Researcher: How does a small helical protein grip a surface where oily and aromatic side chains lie right beside charged ones? That is the problem posed by this site on a DUF6508 domain-containing protein from Neobacillus, and our starting point is an 87-residue minibinder.

Target sequence: MNYKKQIDYIPYFANDKTEFCKWISGYPNYDDRLGDFINSIYETDLLKKDYLDDINGKITDKDIIKAIPTSNFELLKSILTYYVRQERFCDGIWAMAAKEKVFLKILYRLREIVGQ

Starting binder: SSEFDVPGEEKLSPPQRLVYAMLRVMEELEAVGLLTPEEEAVYYLGRDLARAGKLTSETAKEVMGKFDEIVPDNSEFMAAKKILKQL

Here is the predicted structure of the unmutated complex.
């Protein structure tokens, strides 16, 4: 599987001046490129069905985020899945993951693992 | 306030916190008729487990697994949430 499409988003997530969403009446209106990134994830094998099995022992988001730089491929997929699917129940999670550099850290680690 | 706003949520496992978050959203959607029958069945399962004090890490993973099977793409469920915010 080739992940170049996703890894090429690194400059987008690294740009501190990017406005990832505009909040309209408490609802996130996401930047089109962020939405494109999320949609691209659904076209890959990066979403893991049993993702909650891998993160069950990590209590806080800080613990999860600290695990990213040393994650193996399976844990990395589970962390990505957790953030991608959490938006269903927590409006604004994608913007937070972008702004707090969570997606960036995931993509840096993905690039290390796959050598791209 | 919601019956699924639980004290000490920060001490719960990620599956448990995720299901409580799901139940809070689904409670609102159910009240205005925006859940599909399949989503409604998952909502009732999760709600009944929570009310019985049986929403453990294991049962929460099962509930979330069922939800993920019927809503594999975020877009339709998120569209329903957007409609809810406009009411």
């Amino acid at each position: 599987m080739n992940y170049k499409k996703q890894i090429d988003y690194i400059p987008y997530f690294a740009n501190d001046k990017t406005e990832f969403c505009k909040w309209i009446s408490g609802y996130p209106n996401y930047d089109d490129r962020l939405g494109d990134f999320i949609n691209s994830i659904y076209e890959t094998d990066l979403l893991k069905k049993d993702y909650l099995d891998d993160i069950n022992g990590k209590i806080t988001d800080k613990d999860i985020i600290k695990a990213i730089p040393t994650s193996n491929f399976e844990l990395l997929k589970s962390i990505l899945t957790y953030y991608v699917r959490q938006e269903r129940f927590c409006d604004g999670i994608w913007a937070m993951a972008a702004k707090e550099k969570v997606f960036l850290k995931i993509l840096y680690r993905l690039r290390e693992i796959v050598g791209q | 306030s919601s019956e699924f706003d639980v004290p000490g949520e920060e001490k719960l496992s990620p599956p448990q916190r995720l299901v409580y978050a799901m139940l809070r959203v689904m409670e609102e959607l159910e009240a205005v008729g925006l859940l599909t029958p399949e989503e409604e069945a998952v909502y009732y399962l999760g709600r009944d487990l929570a009310r019985a004090g049986k929403l453990t890490s294991e049962t929460a993973k099962e509930v979330m697994g069922k939800f993920d099977e019927i809503v594999p793409d975020n877009s339709e469920f998120m569209a329903a949430k957007k409609i809810l915010k406009q009411l």

Modeller: The binder has to cover hydrocarbon without leaving charges stranded away from water. Its first and third helices meet the target's Leu52 and Phe89, while its fourth runs past the target's Arg88, Asp91 and Tyr27. All structures and binding outcomes here are predictions, with no measured affinities behind them.

Researcher: What does Phe77→Glu do in the binder's fourth helix?

Modeller: It is predicted to be damaging. Phe77 rests against the target's Arg88 and Phe89, whereas Glu finds no lasting partner, even with an arginine nearby. Other contacts rearrange, and the binder's Phe67 and Asn74 also come off Arg88. The loss of nonpolar cover is a likely cause.

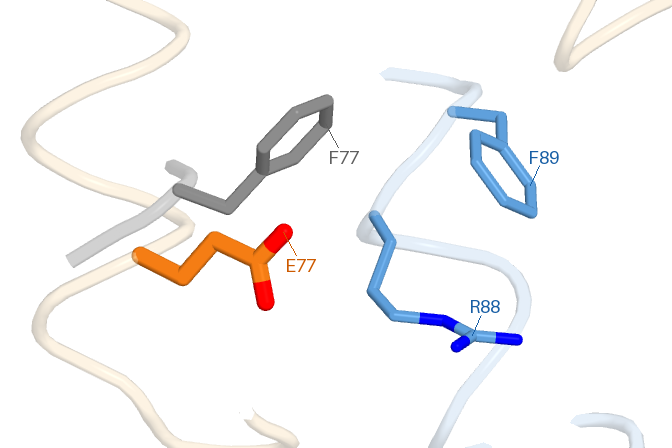
Phe77→Glu beside target Arg88 and Phe89, with the old side chain in gray, the new one in orange and target residues in blue. In every panel, a dashed line is a polar contact in that particular model; some don't hold up in repeat predictions, and the text doesn't count them.

Researcher: And Met22→Lys, in the first helix?

Modeller: That variant is a far poorer predicted binder. Met22 lies against the target's Phe89, but with Lys there is no reliable bound arrangement to inspect. Plausibly, a charge is costly next to that ring.

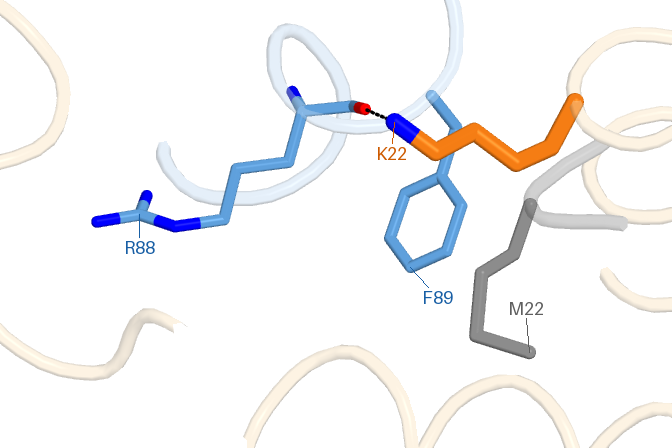
Met22→Lys with target Arg88 and Phe89.

Researcher: How does Lys81→Ala fare in the fourth helix?

Modeller: It is predicted to be tolerated, leaving the baseline in place. Lys81 hydrogen-bonds to the backbone of the target's Glu87 and Arg88, leans on Arg88 and forms a salt bridge with Asp91. Ala keeps none of this. New contacts may compensate: binder Ala21 reaches target Phe89, and binder Asp73 pairs with target Arg85.

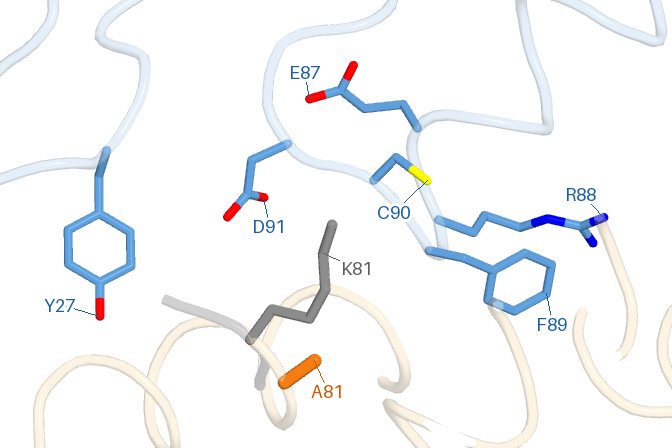
Lys81→Ala with target Glu87, Arg88 and Asp91 among the surrounding residues.

Researcher: What about Met22→Glu?

Modeller: It underperforms in silico, though less severely than Lys. Glu still touches the target's Phe89, as Met does, so contact alone is not enough. With both charges unfavorable, I infer that this spot prefers a neutral, oily side chain.

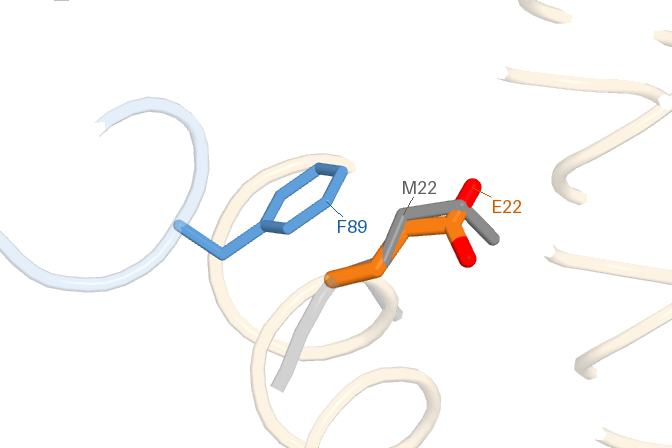
Met22→Glu next to target Phe89.

Researcher: Near the binder's C-terminus, what comes of Lys85→Pro?

Modeller: Predicted binding is essentially unchanged, and the baseline keeps Lys. Its side chain lies against the target's Tyr27, a contact Pro gives up. That contact seems dispensable, and proline probably has little helix to disrupt so near the chain's end.

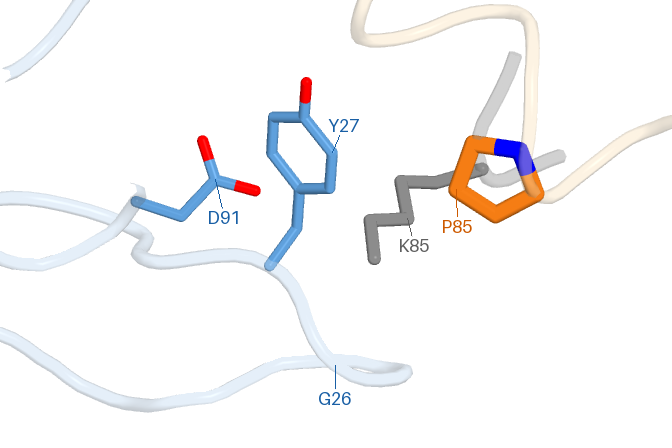
Lys85→Pro with target Gly26, Tyr27 and Asp91.

Researcher: Suppose the edit is Lys81→Glu.

Modeller: The result is a poorer predicted binder. Lysine's salt bridge and hydrogen bonds give way to a backbone hydrogen bond with the target's Tyr27, and the new carboxylate sits close to the target's Asp91. Since Ala is tolerated, repulsion between the acids is a likelier explanation than the missing salt bridge.

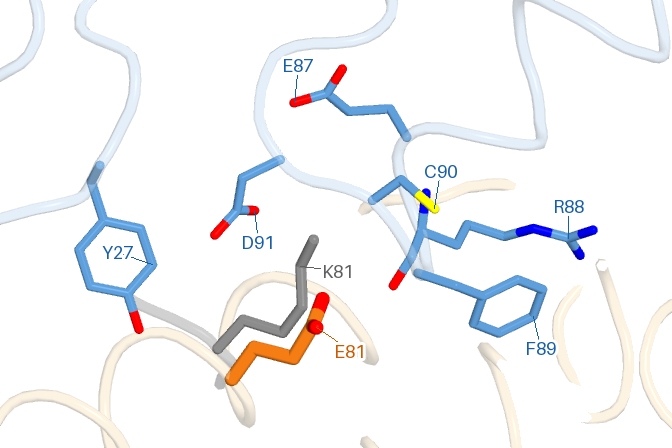
Lys81→Glu with target Tyr27, Arg88, Asp91 and their neighbors.

Researcher: What happens with Phe77→Tyr?

Modeller: This edit is predicted to be damaging. Tyr stays against the target's Arg88 but loses the contact Phe makes with Phe89. The added hydroxyl may be awkward to accommodate on a rigid ring, although the contacts do not establish that.

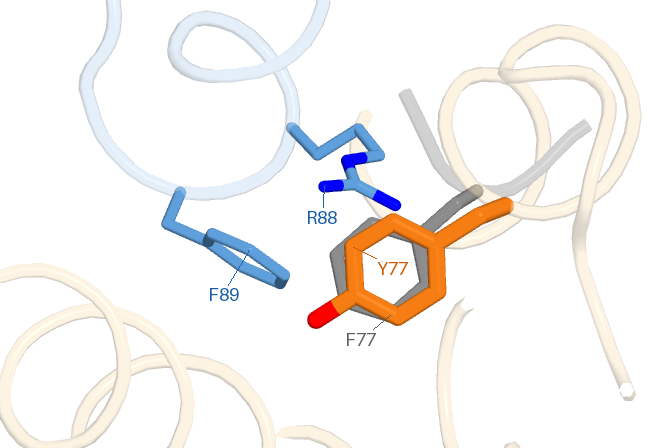
Phe77→Tyr beside target Arg88 and Phe89.

Researcher: And Asn74→Pro, early in the fourth helix?

Modeller: It outperforms in silico and becomes the baseline. Asn hydrogen-bonds to the target's Tyr42 and the backbone of Val84, and touches Arg88. Pro gives up the hydrogen bonds and sets its ring against Tyr42 and Arg88. Hydrogen bonds often gain little over those already made with water, so nonpolar packing may be worth more here. Proline also suits a helix's first turn and could steady it.

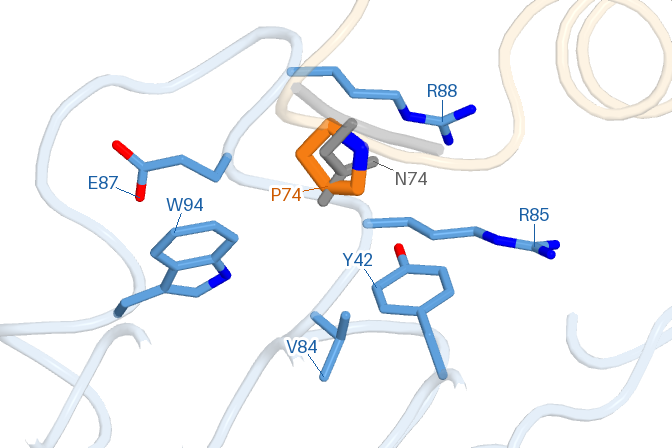
Asn74→Pro with target Tyr42, Val84, Arg88 and Trp94 among the residues drawn.

Researcher: With Pro74 carried forward, what does Pro72→Glu do in the preceding loop?

Modeller: The prediction is neutral, so Pro72 stays. It only grazes the target's Tyr42, and Glu makes no persistent contact. The binder's Pro14 shifts from the target's Asn56 and Ile59 to Lys58. There appears to be little at position 72 to lose.

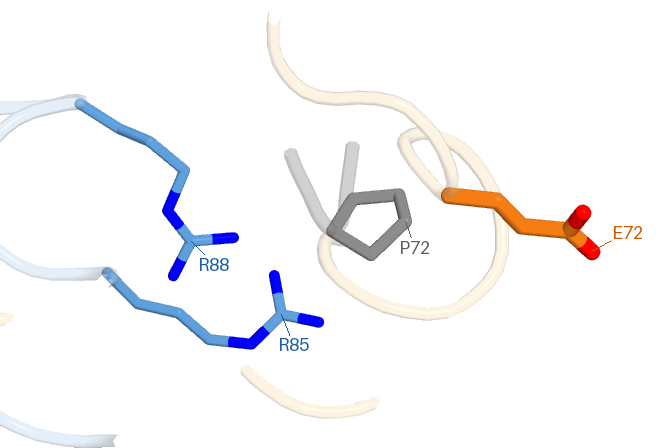
Pro72→Glu near target Arg85 and Arg88.

Researcher: How about Leu18→Trp in the first helix?

Modeller: Trp makes it a poorer predicted binder. Leu sits against the target's Leu52, Tyr82 and Gln86, and Trp reaches Tyr51, Arg85 and Phe89 as well. However, binder Pro14 loses target Ile59 and Tyr82, and binder Lys61 loses target Leu52. The larger ring may win its contacts by pushing its neighbors out of place.

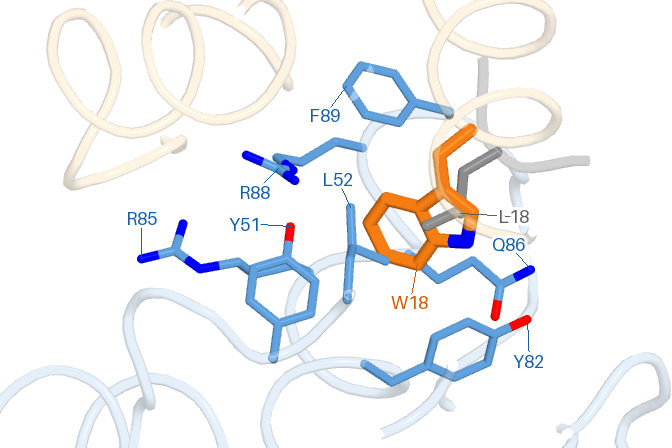
Leu18→Trp with target Tyr51, Leu52, Tyr82, Gln86 and Phe89 among the residues drawn.

Researcher: In the third helix, what follows from Phe67→Glu?

Modeller: The variant underperforms heavily in silico. Phe67 covers the target's Arg88 and Phe89. Glu forms a salt bridge with Arg88 and still touches Phe89, but the binder's Met64 loses that ring and contacts shift elsewhere. An ion pair apparently cannot replace a broad aromatic face in this cluster.

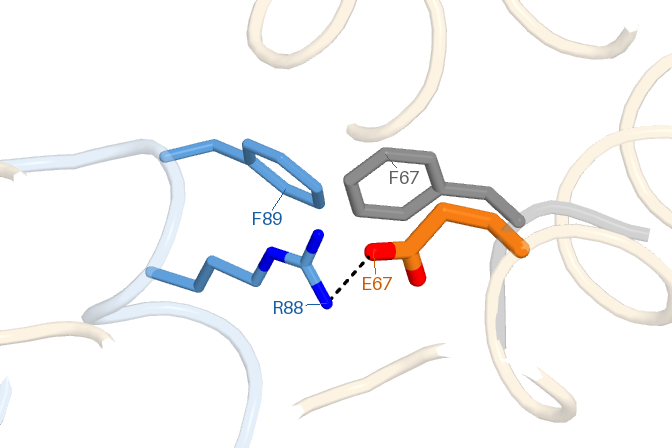
Phe67→Glu against target Arg88 and Phe89.

Researcher: And Phe67→Leu?

Modeller: It too is predicted to be damaging, though less so than Glu. Leu keeps the target's Phe89 but loses Arg88, which also slips from the binder's Lys81. Together the variants suggest that hydrophobicity is only part of the requirement, and that a flat ring able to span both target residues matters.

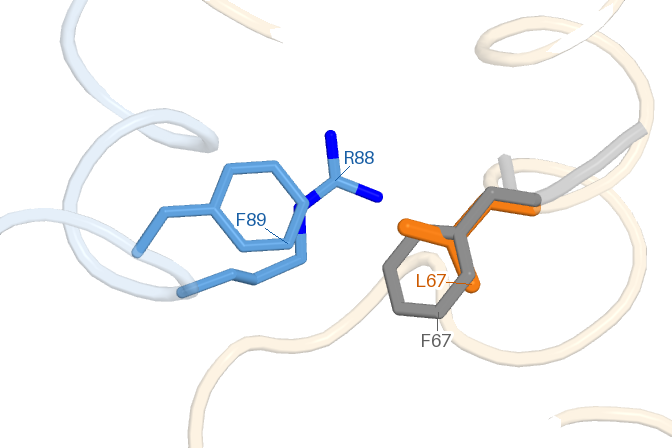
Phe67→Leu against target Arg88 and Phe89.

Researcher: What does Lys61→Gln do in that same helix?

Modeller: It is predicted to be tolerated, without displacing the baseline. Gln preserves lysine's contact with the target's Leu52 and gives up the salt bridge to Asp53. That pair probably contributes little, as is common for salt bridges with access to water.

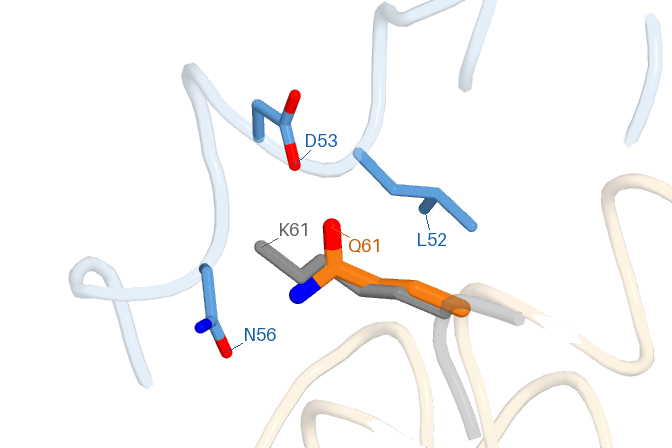
Lys61→Gln with target Leu52, Asp53 and Asn56.

Researcher: Back in the loop, how does Pro72→Ile compare?

Modeller: It performs about level with the baseline in silico and is not kept. Proline's faint touch on the target's Tyr42 disappears, and Ile finds no stable partner. With an acid and a branched hydrocarbon both accepted, this side chain seems to matter little.

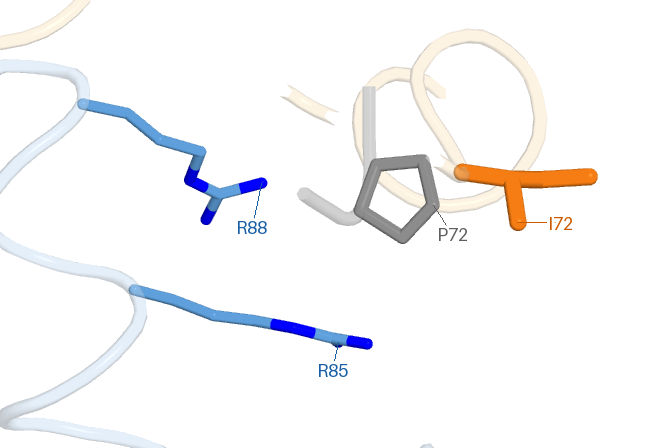
Pro72→Ile near target Arg85 and Arg88.

Researcher: What about Lys81→Met?

Modeller: That is a much poorer predicted binder. Met retains none of lysine's contacts with the target's Glu87, Arg88 and Asp91. Binder Phe77 also leaves target Arg88, and binder Met78 leaves target Trp94. Ala likewise sheds lysine's contacts without a penalty, albeit before Pro74 is present, so their loss does not readily explain this. A long nonpolar chain may fit badly among these polar groups.

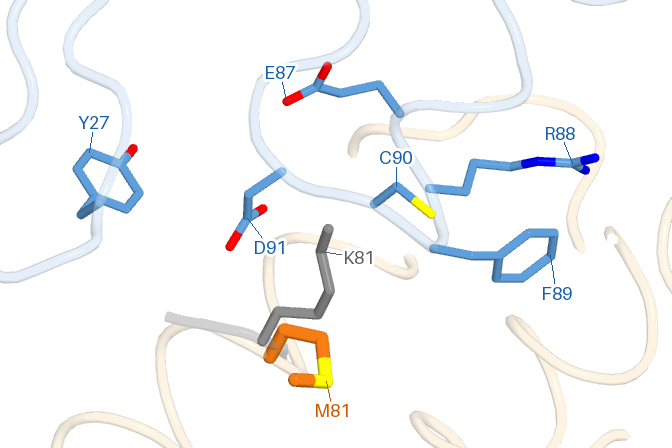
Lys81→Met with target Glu87, Arg88, Asp91 and nearby residues.

Researcher: And Val71→Trp, in the binder's loop?

Modeller: The predicted damage is large. Val has no consistent target contact in the baseline, while the Trp variant gains a backbone hydrogen bond to the target's Arg85 and loses the contact between binder Pro14 and target Asn56. These changes hardly account for the drop. The bulky ring might distort the loop.

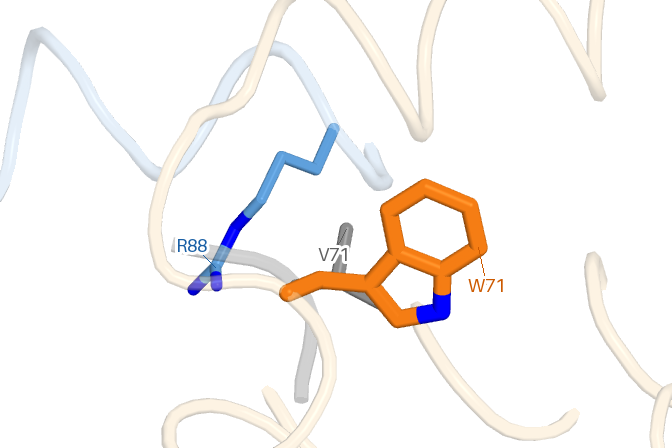
Val71→Trp near target Arg88.

Researcher: How does Phe77→Met turn out?

Modeller: It is predicted to be advantageous and becomes the baseline. Met stays on the target's Arg88 and gives up Phe89. Binder Met78 now reaches target Tyr30, while binder Lys81 stops packing against Arg88. Tyr also gives up Phe89 yet fares worse, so that contact cannot alone decide the outcome. A flexible, nonpolar chain may let the helix settle better, though only Met is assessed alongside Pro74.

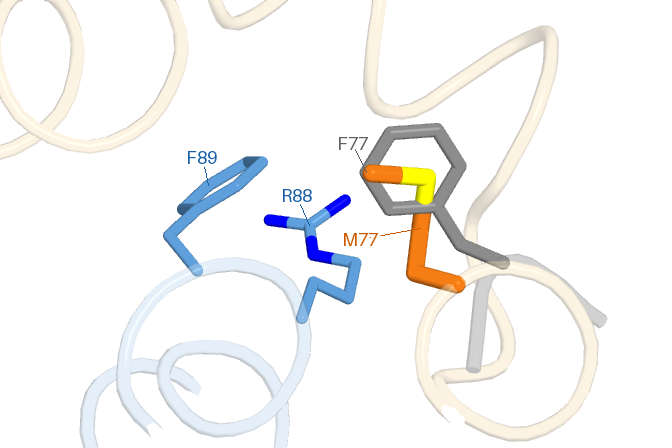
Phe77→Met beside target Arg88 and Phe89.

Researcher: Which design is best overall?

Modeller: The one carrying Asn74→Pro/Phe77→Met. It is a better predicted binder than the starting design, and its interface is modelled with confidence.

Final binder: SSEFDVPGEEKLSPPQRLVYAMLRVMEELEAVGLLTPEEEAVYYLGRDLARAGKLTSETAKEVMGKFDEIVPDPSEMMAAKKILKQL

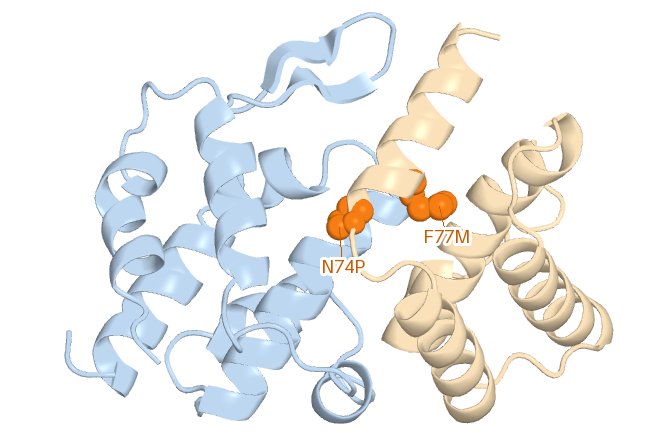
The final complex, with the target in pale blue, the binder in pale orange and the side chains at 74 and 77 as orange spheres.

Researcher: So what does this target want from a binder?

Modeller: The predictions favor close, largely nonpolar cover over the target's Arg88 and Phe89. On the binder, that means an aromatic Phe67, an oily Met22 and a flexible Met77, with Pro74 against the target's Tyr42, Arg88 and Trp94. Near the target's Leu52 and Tyr82, they favor the moderate size of binder Leu18. Binder Met64, Met78 and Asp68, which pairs with target Arg85 and Arg88, also form the modelled interface, but no edit tests them.

Binder positions 61, 72 and 85 appear forgiving, and position 81 accepts Lys or Ala. The predictions argue against charge at 22, an acid at 67, 77 or 81, Leu at 67, Tyr at 77, Met at 81, and the bulk of Trp at 18 or 71. On this surface they favor a good fit over added contacts or salt bridges.